# Side-chain changes in a nanobody against a DUF2325 protein

The target was a DUF2325 domain-containing protein from Bacillales, or possibly one domain of it: MKTVAIIGGSQTETFKKMGEKRGLIIEHHNGKTGGGSVEHYFQRIINKADVIIILKGAISHSSMWAVRELAEKKGKKIDYHDGFGASGALEKALQLSLPMPRKVSMTKAVE

The starting binder was a nanobody (VHH): QWQLVESGGGLVQAGGSLRLSCTASGFTNRIDVMGWYRQTAGNEREWVALIFLSGNANYADSVKGRFTISRDNAKNTVYLQMNSLKPEDTAVYYCTAYTFSSGRGLEQYWGQGTPVTVSS

In silico complex, binder last:
Amino acid sequence: MKTVAIIGGSQTETFKKMGEKRGLIIEHHNGKTGGGSVEHYFQRIINKADVIIILKGAISHSSMWAVRELAEKKGKKIDYHDGFGASGALEKALQLSLPMPRKVSMTKAVE
Amino acid sequence: QWQLVESGGGLVQAGGSLRLSCTASGFTNRIDVMGWYRQTAGNEREWVALIFLSGNANYADSVKGRFTISRDNAKNTVYLQMNSLKPEDTAVYYCTAYTFSSGRGLEQYWGQGTPVTVSS
């Protein structure tokens, strides 16, 4: 894992600084779109990422759904963080990169 | 030069307990995750338990409720308390550490391993 995409929130420089301290590239998108195809807004950041973390409280439901669908279509690891802090987002990214059962993916498959 | 040094392995009867320890030294970067894998002859290493700096602990299904992982961040030491041991737990137990390296991202480091034998 070298590149983490964080989608949602507004603290781009804070996220990038926290990533730089750990030798990570942070790609950040605030989750806002200007209309039209939401795939157009997210495809590049999703393509760059090894892992994608969505900040749930800082993104619209439509953007969250579009990011999730694009990530799944491209086989990208994705998870959600309830807070706004970079440390919590990075811990979620670590969990996705380790050989542990991903609770969200298994729950969705059953539902 | 970094080191991961395991201790606490050995021979124990089924139903018994062991406590493994692993101390990290010589790391220049923060160790974000520490934990344990195990390996039986002829198989790949399998995940046992991992613990984050936050104290968040995660376990393989096969050891949940029997094994407890903890860490002392001041000592860079991870512990594995193994209770209700079964012959199936017989393996070489490897300490592991995950850290981020500037320009290389997440990297994984391994100890030399400590053998655990659980007899019937």

The site combined two helical stretches of the target, one bearing R22 and the other E91, L94 and Q95, with loop residues that included M1, L24 and L98 through P101. It offered mostly nonpolar surface, with charged and polar groups alongside. All structures and binding effects here were inferred by computation, and none was observed experimentally.

Numbering is sequential along each chain rather than by an antibody scheme, and residues below are the nanobody's unless assigned to the target. Each mutant was made from, and compared with, the best design up to that point, which I call the baseline.

## CDR2 and the surface around target L94 and L98

Following V33M and F52Y together, predicted binding to the target was reduced. V33 in CDR1 had rested against target L98, while F52 in CDR2 spread across target E91, L94, Q95, L98 and M100. The mutant could not be placed reliably. A longer side chain at 33 or an added hydroxyl at 52 may have crowded this patch, but I could not separate the two.

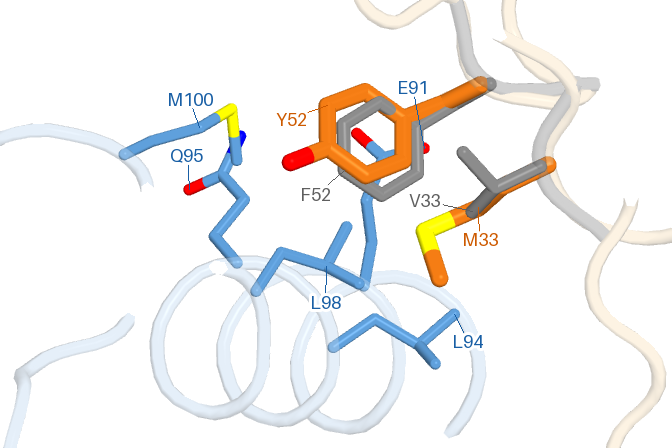
V33M and F52Y laid onto the baseline pose near target E91, L94, Q95, L98 and M100, with old side chains gray, new ones orange and target residues blue. Here and below, any dashes link polar atoms that lie close in one sampled model; some don't hold up in repeat predictions, and the text doesn't count them.

The expected effect of N58S on affinity was essentially nil, and the baseline stayed. N58 in CDR2 had lain against target M100, whereas serine only grazed target Q95. The binder shifted: F100 gained target L98 but lost target M1 and L24, and W47 lost target P101. Apparently the asparagine contributed little that a rearrangement could not replace.

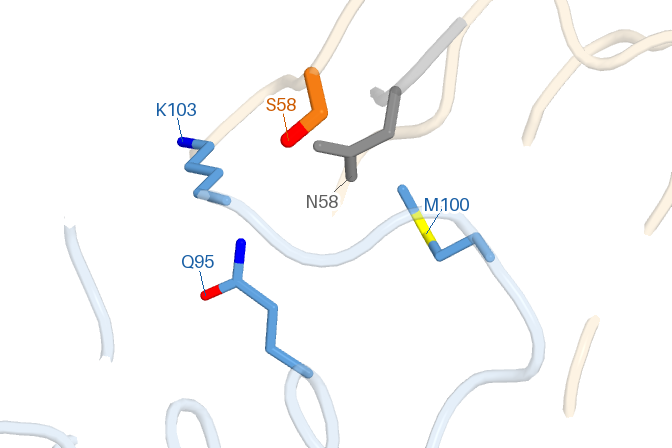
N58S with target Q95, M100 and K103.

The variant carrying F52W and S54R was predicted to bind worse. Beside the broad F52 contact, S54 had made a hydrogen bond to target E91. Arginine could in principle pair with that glutamate, but no dependable complex emerged. Two enlarged side chains may have been too much for CDR2 to fit against the helix.

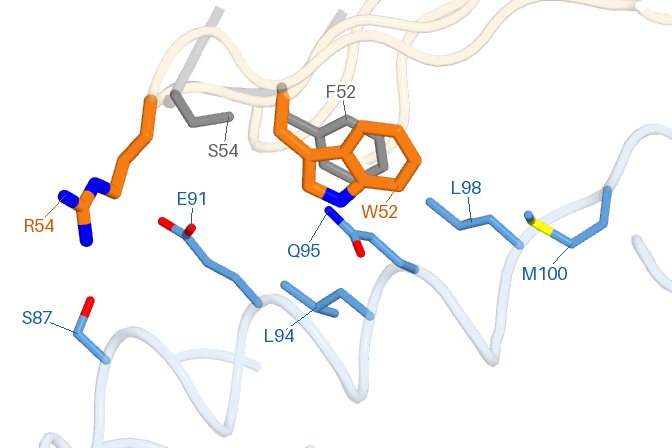
F52W and S54R with target S87, E91, L94, Q95, L98 and M100.

My read of the prediction for L106H was a probable loss in affinity. L106 in CDR3 had met target L94, leucine against leucine, and with histidine the binding geometry became uncertain. I suspect a polar ring was a poor partner for that aliphatic surface.

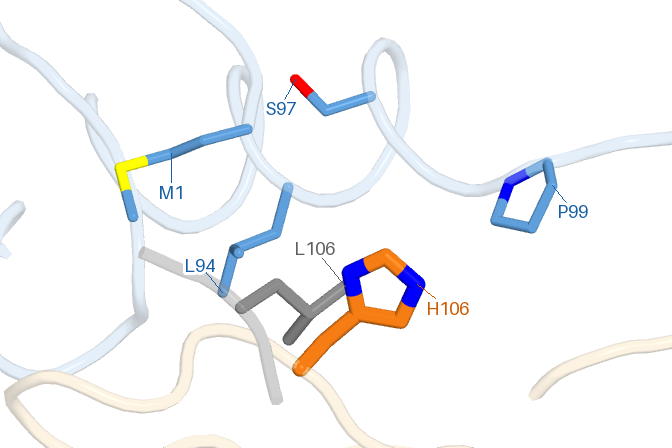
L106H with target M1, L94, S97 and P99.

After L53P, modelled binding was weaker. L53 had no consistent contact with the target, and the mutant had no well-defined placement, so contacts did not explain the result. Proline restricts the backbone and removes an amide hydrogen, which could have distorted CDR2 between F52 and S54.

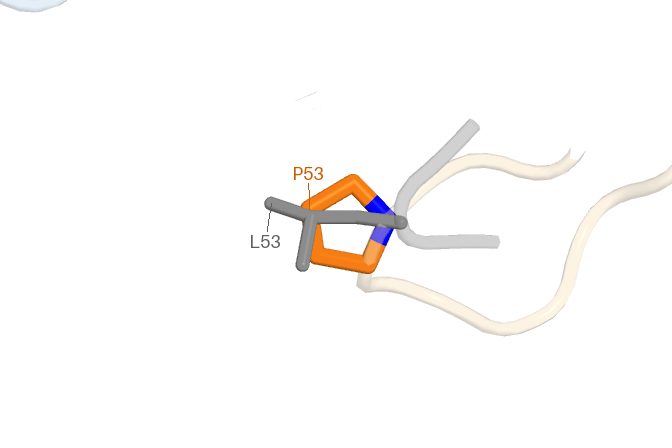
L53P, with no target residue near enough to be drawn.

The computed effect of V33S on affinity was detrimental. Valine had set its branched hydrocarbon side chain against target L98, and the serine mutant gave no trustworthy arrangement. This single mutation suggested that position 33 needed nonpolar bulk that a small hydroxyl side chain could not supply.

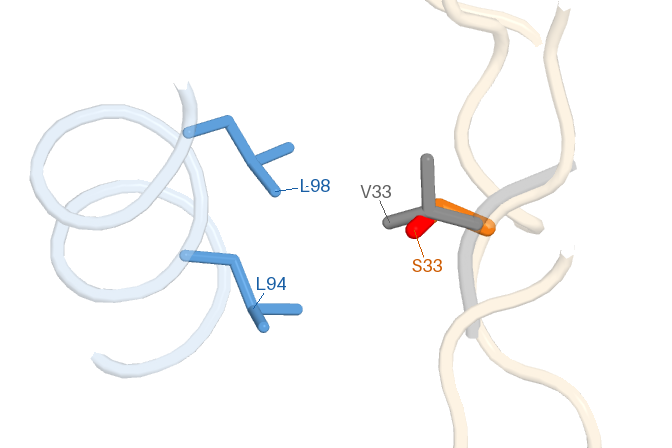
V33S laid onto the baseline pose beside target L94 and L98.

The L50F and S54G double mutant was expected to bind less well. L50 in CDR2 had touched target L98 and M100, and S54 had bonded to target E91. The new contacts could not be assigned. Phenylalanine may have overfilled the leucine's space, while glycine gave up the hydroxyl and may have loosened the loop. Either could account for the loss.

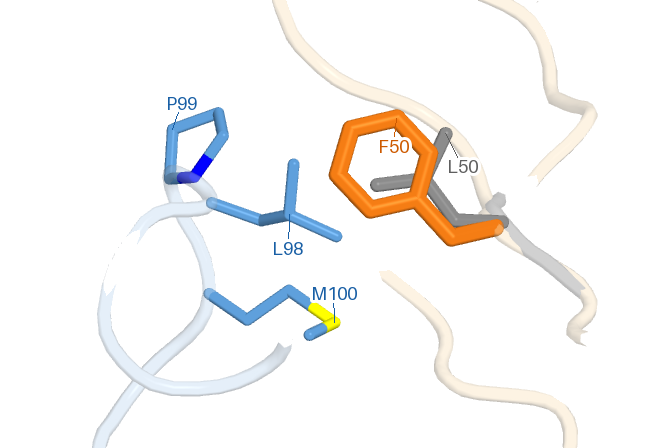
L50F laid onto the baseline pose beside target L98, P99 and M100.

For N56Y with L106M, I read the prediction as probably no real difference, and neither was kept. N56 in CDR2 had skimmed target E91 and Q95, and tyrosine skimmed only the glutamate. In a shifted complex, methionine lay against target L98 and P99 instead of L94. The contacts of D32 with target L94, N58 with target M100 and F100 with target M1 disappeared. Taken with the histidine mutant, this hinted that position 106 tolerated a different shape provided it stayed nonpolar.

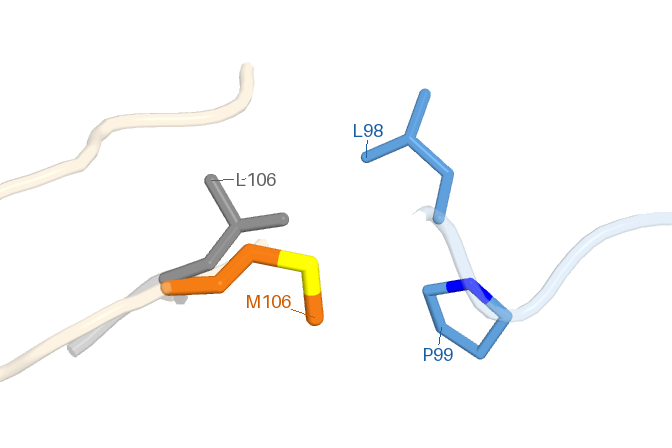
L106M beside target L98 and P99, with the old binder laid onto the new pose.

## CDR3 and the aromatic contacts

Following F52H and F100A, computed binding fell. Both phenylalanines had made broad contacts, F52 around the target's E91 helix and F100 in CDR3 against target M1, R22, L24 and L94. The mutant found no convincing seat. Making one ring polar and deleting the other presumably cost hydrophobic packing, though the share of each was unknown.

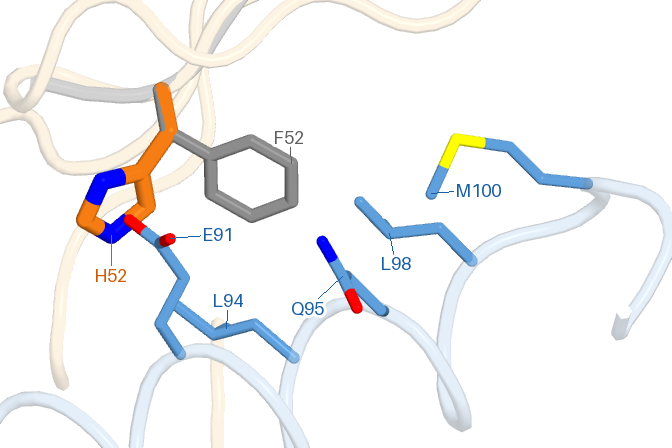
F52H laid onto the baseline pose near target E91, L94, Q95, L98 and M100.

The predicted effect of S101T with S102R was beneficial, and this mutant became the baseline. S101 had brushed target R22 and G23, and S102 target G23. Afterwards both positions lightly touched target G23, and the arginine also reached toward target E20. Next door, F100 gained a contact with target L90. Charge attraction or a better-seated F100 could have helped, but the direct contacts were too faint to explain much, and neither mutation was tested alone.

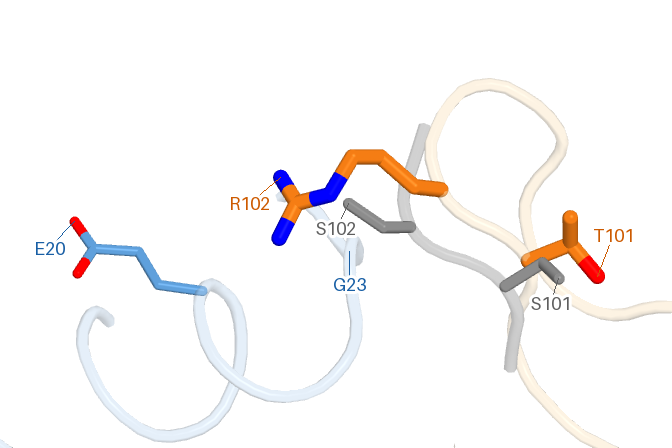
S101T and S102R with target E20 and G23.

The variant with R104D and G105W was modelled as binding far worse. R104 had only just reached target K2, and G105 target M1 and K2. The mutant's orientation was unresolved. Such marginal contacts did not account for so large a drop. CDR3 may have needed the small size or backbone freedom of glycine, although the charge reversal could also have mattered.

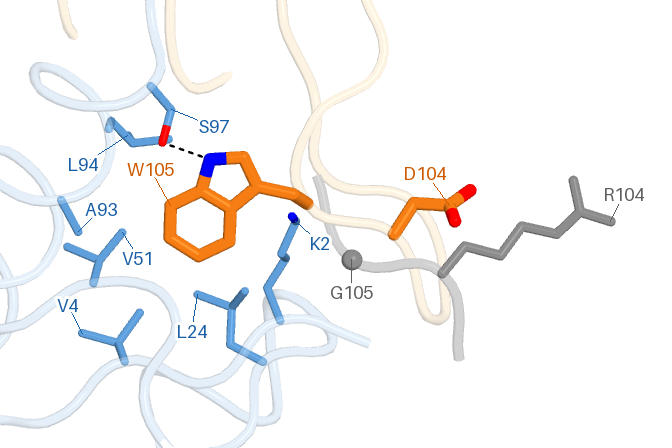
R104D and G105W with target K2, V4, L24, V51, A93, L94 and S97.

My read on Y98R was a large predicted loss in affinity. Y98 in CDR3 had leaned on target L98, alongside V33, L50 and F52, and with arginine no credible complex formed in the model. Replacing an aromatic ring with a charge in that nonpolar cluster probably sacrificed packing and added a desolvation cost.

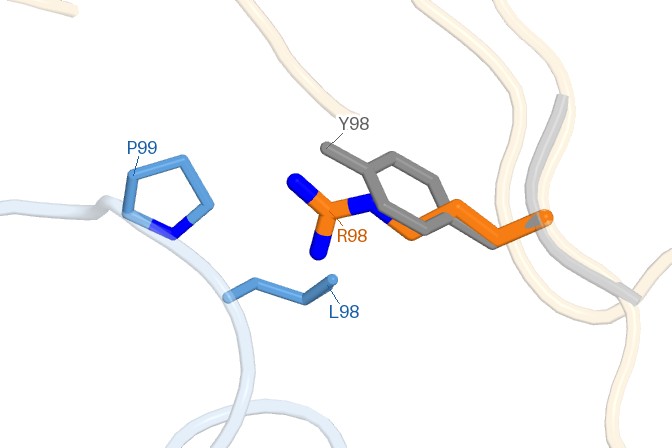
Y98R laid onto the baseline pose beside target L98 and P99.

## The flanks at target Q95 and R22

Following N56K, predicted binding was enhanced, and the lysine joined T101 and R102 in the baseline. In the preceding baseline, N56 had formed a hydrogen bond to target E91. Lysine instead lay along target Q95, perhaps helped by its long, flexible chain. The binder moved, adding a backbone hydrogen bond between S54 and target E91 and bringing R45 against target K103 and L50 against target P99. The gain came even though D32 lost its salt bridge to target R22 and W47 left target M100 and P101.

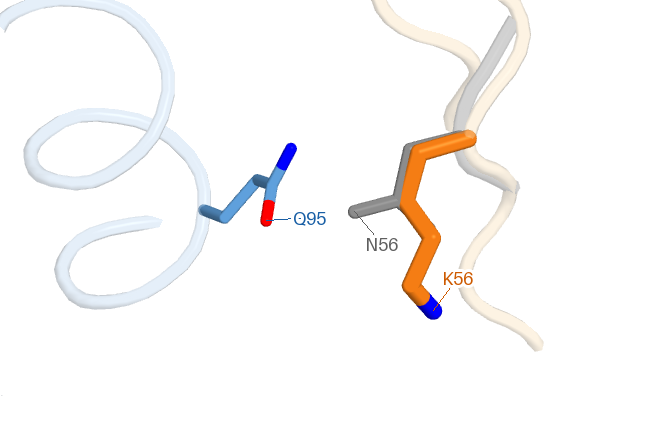
N56K beside target Q95, with the old binder laid onto the new pose.

The expected effect of D32L on affinity was severely detrimental. D32 in CDR1 still touched target L94, so leucine might have seemed a natural partner, yet the mutant could not be positioned with any certainty. The salt bridge was already absent from this baseline, so the contacts left the loss unexplained. Aspartate may have supported the loop's shape or offset the nearby positive charges of R30 and target R22.

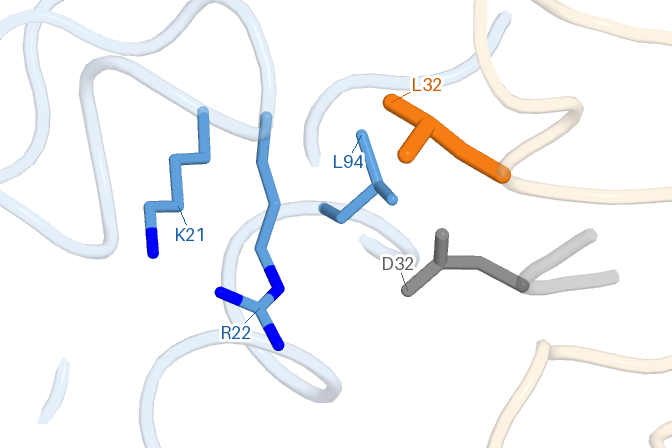
D32L with target K21, R22 and L94.

The F100E variant was predicted to bind much more weakly. The ring had nestled among target M1, R22, L24, L90 and L94, and no reliable binding mode survived its replacement. Despite the neighbouring arginine, this patch was mainly hydrocarbon, and a carboxylate was unlikely to fill it or tolerate burial there.

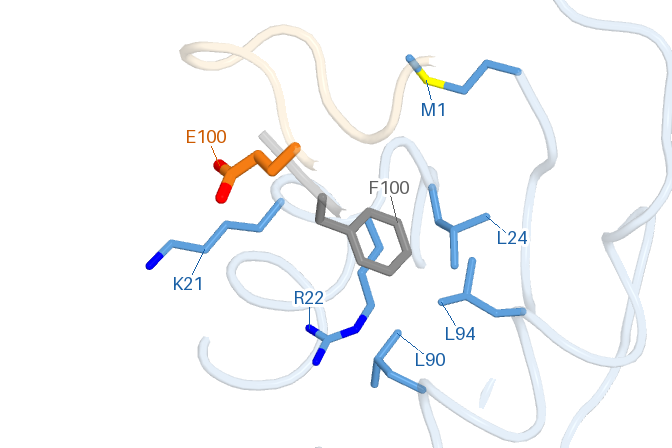
F100E with target M1, K21, R22, L24, L90 and L94.

For D32V with R102K, I read the computed result as a probable large loss in affinity. D32 had contacted target L94, and R102 had by now settled against target K21. Where the replacements sat was unclear. Lysine kept the charge but lacked arginine's flat guanidinium group. D32L made me suspect the valine, though this pair could not establish that.

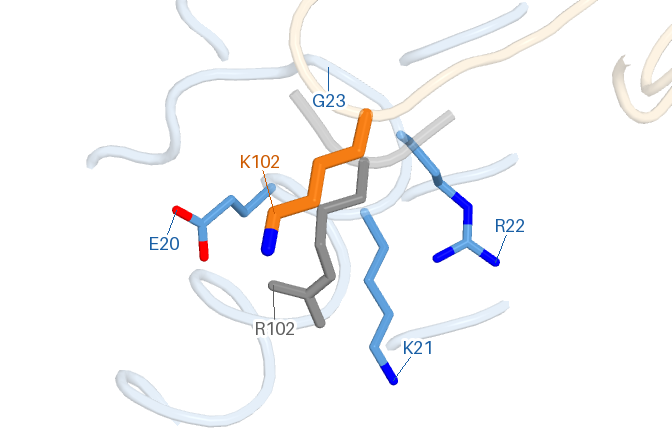
R102K with target E20, K21, R22 and G23.

After N58K, modelled binding was stronger, and the mutation was carried into the baseline. N58 had been left with only glancing contacts to target Q95 and L98, whereas lysine donated hydrogen bonds to the backbone of both. Its reach probably let it engage carbonyls at the end of the helix, which neither asparagine nor the earlier serine had done. Elsewhere, W2 gained target V110, R45 lost target K103, and R104 came near the like-charged target K108.

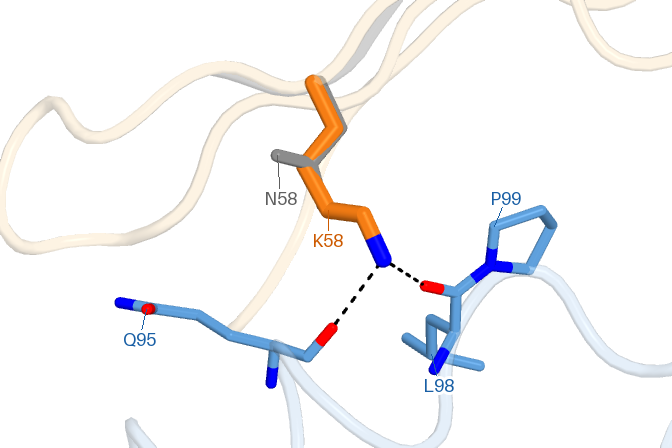
N58K with target Q95, L98 and P99.

No real effect on affinity was expected from L53I, and the baseline kept its leucine. Both isomers made only fleeting contact with target E91. R104 moved away from target K108, without evident benefit. Together with L53P, this suggested that backbone geometry mattered more at position 53 than the branching of the side chain.

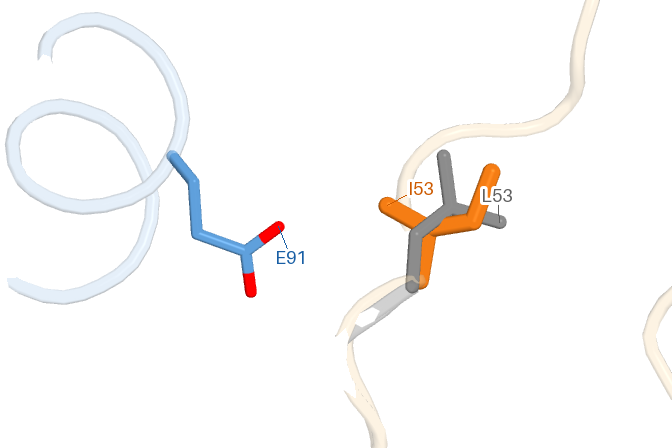
L53I with target E91.

## The whole interface

The best design overall carried N56K, N58K, S101T and S102R: QWQLVESGGGLVQAGGSLRLSCTASGFTNRIDVMGWYRQTAGNEREWVALIFLSGKAKYADSVKGRFTISRDNAKNTVYLQMNSLKPEDTAVYYCTAYTFTRGRGLEQYWGQGTPVTVSS

It was predicted to bind far better than the starting nanobody, with moderate confidence in the modelled interface. The framework contributed too, with W2 against target V110, W47 against target P99, and E44 in a salt bridge with the target's own R102.

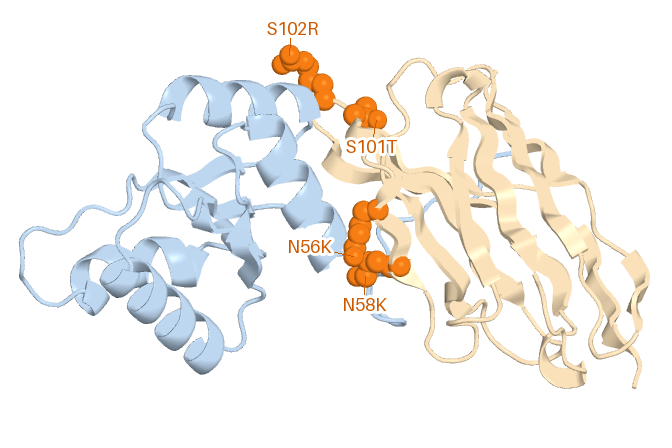
The final complex, with the target pale blue, the binder pale orange and side chains that differ from the start as orange spheres.

For this target, the predictions favored a nonpolar core: V33, L50 and Y98 around target L98, F52 along the helix at target E91, L94 and Q95, F100 among target M1, L24, L90 and L94, and leucine or perhaps methionine at 106. At the edges they favored serine at 54 for bonding to target E91, long lysines at 56 and 58 near target Q95, and threonine with arginine at 101 and 102 as a pair.

They argued against polar or charged replacements in the core, aliphatic replacements for D32, and proline at 53. On the weaker evidence of double mutants, they also favored avoiding extra bulk at 33, 50 and 52 and leaving R104 and G105 as they were.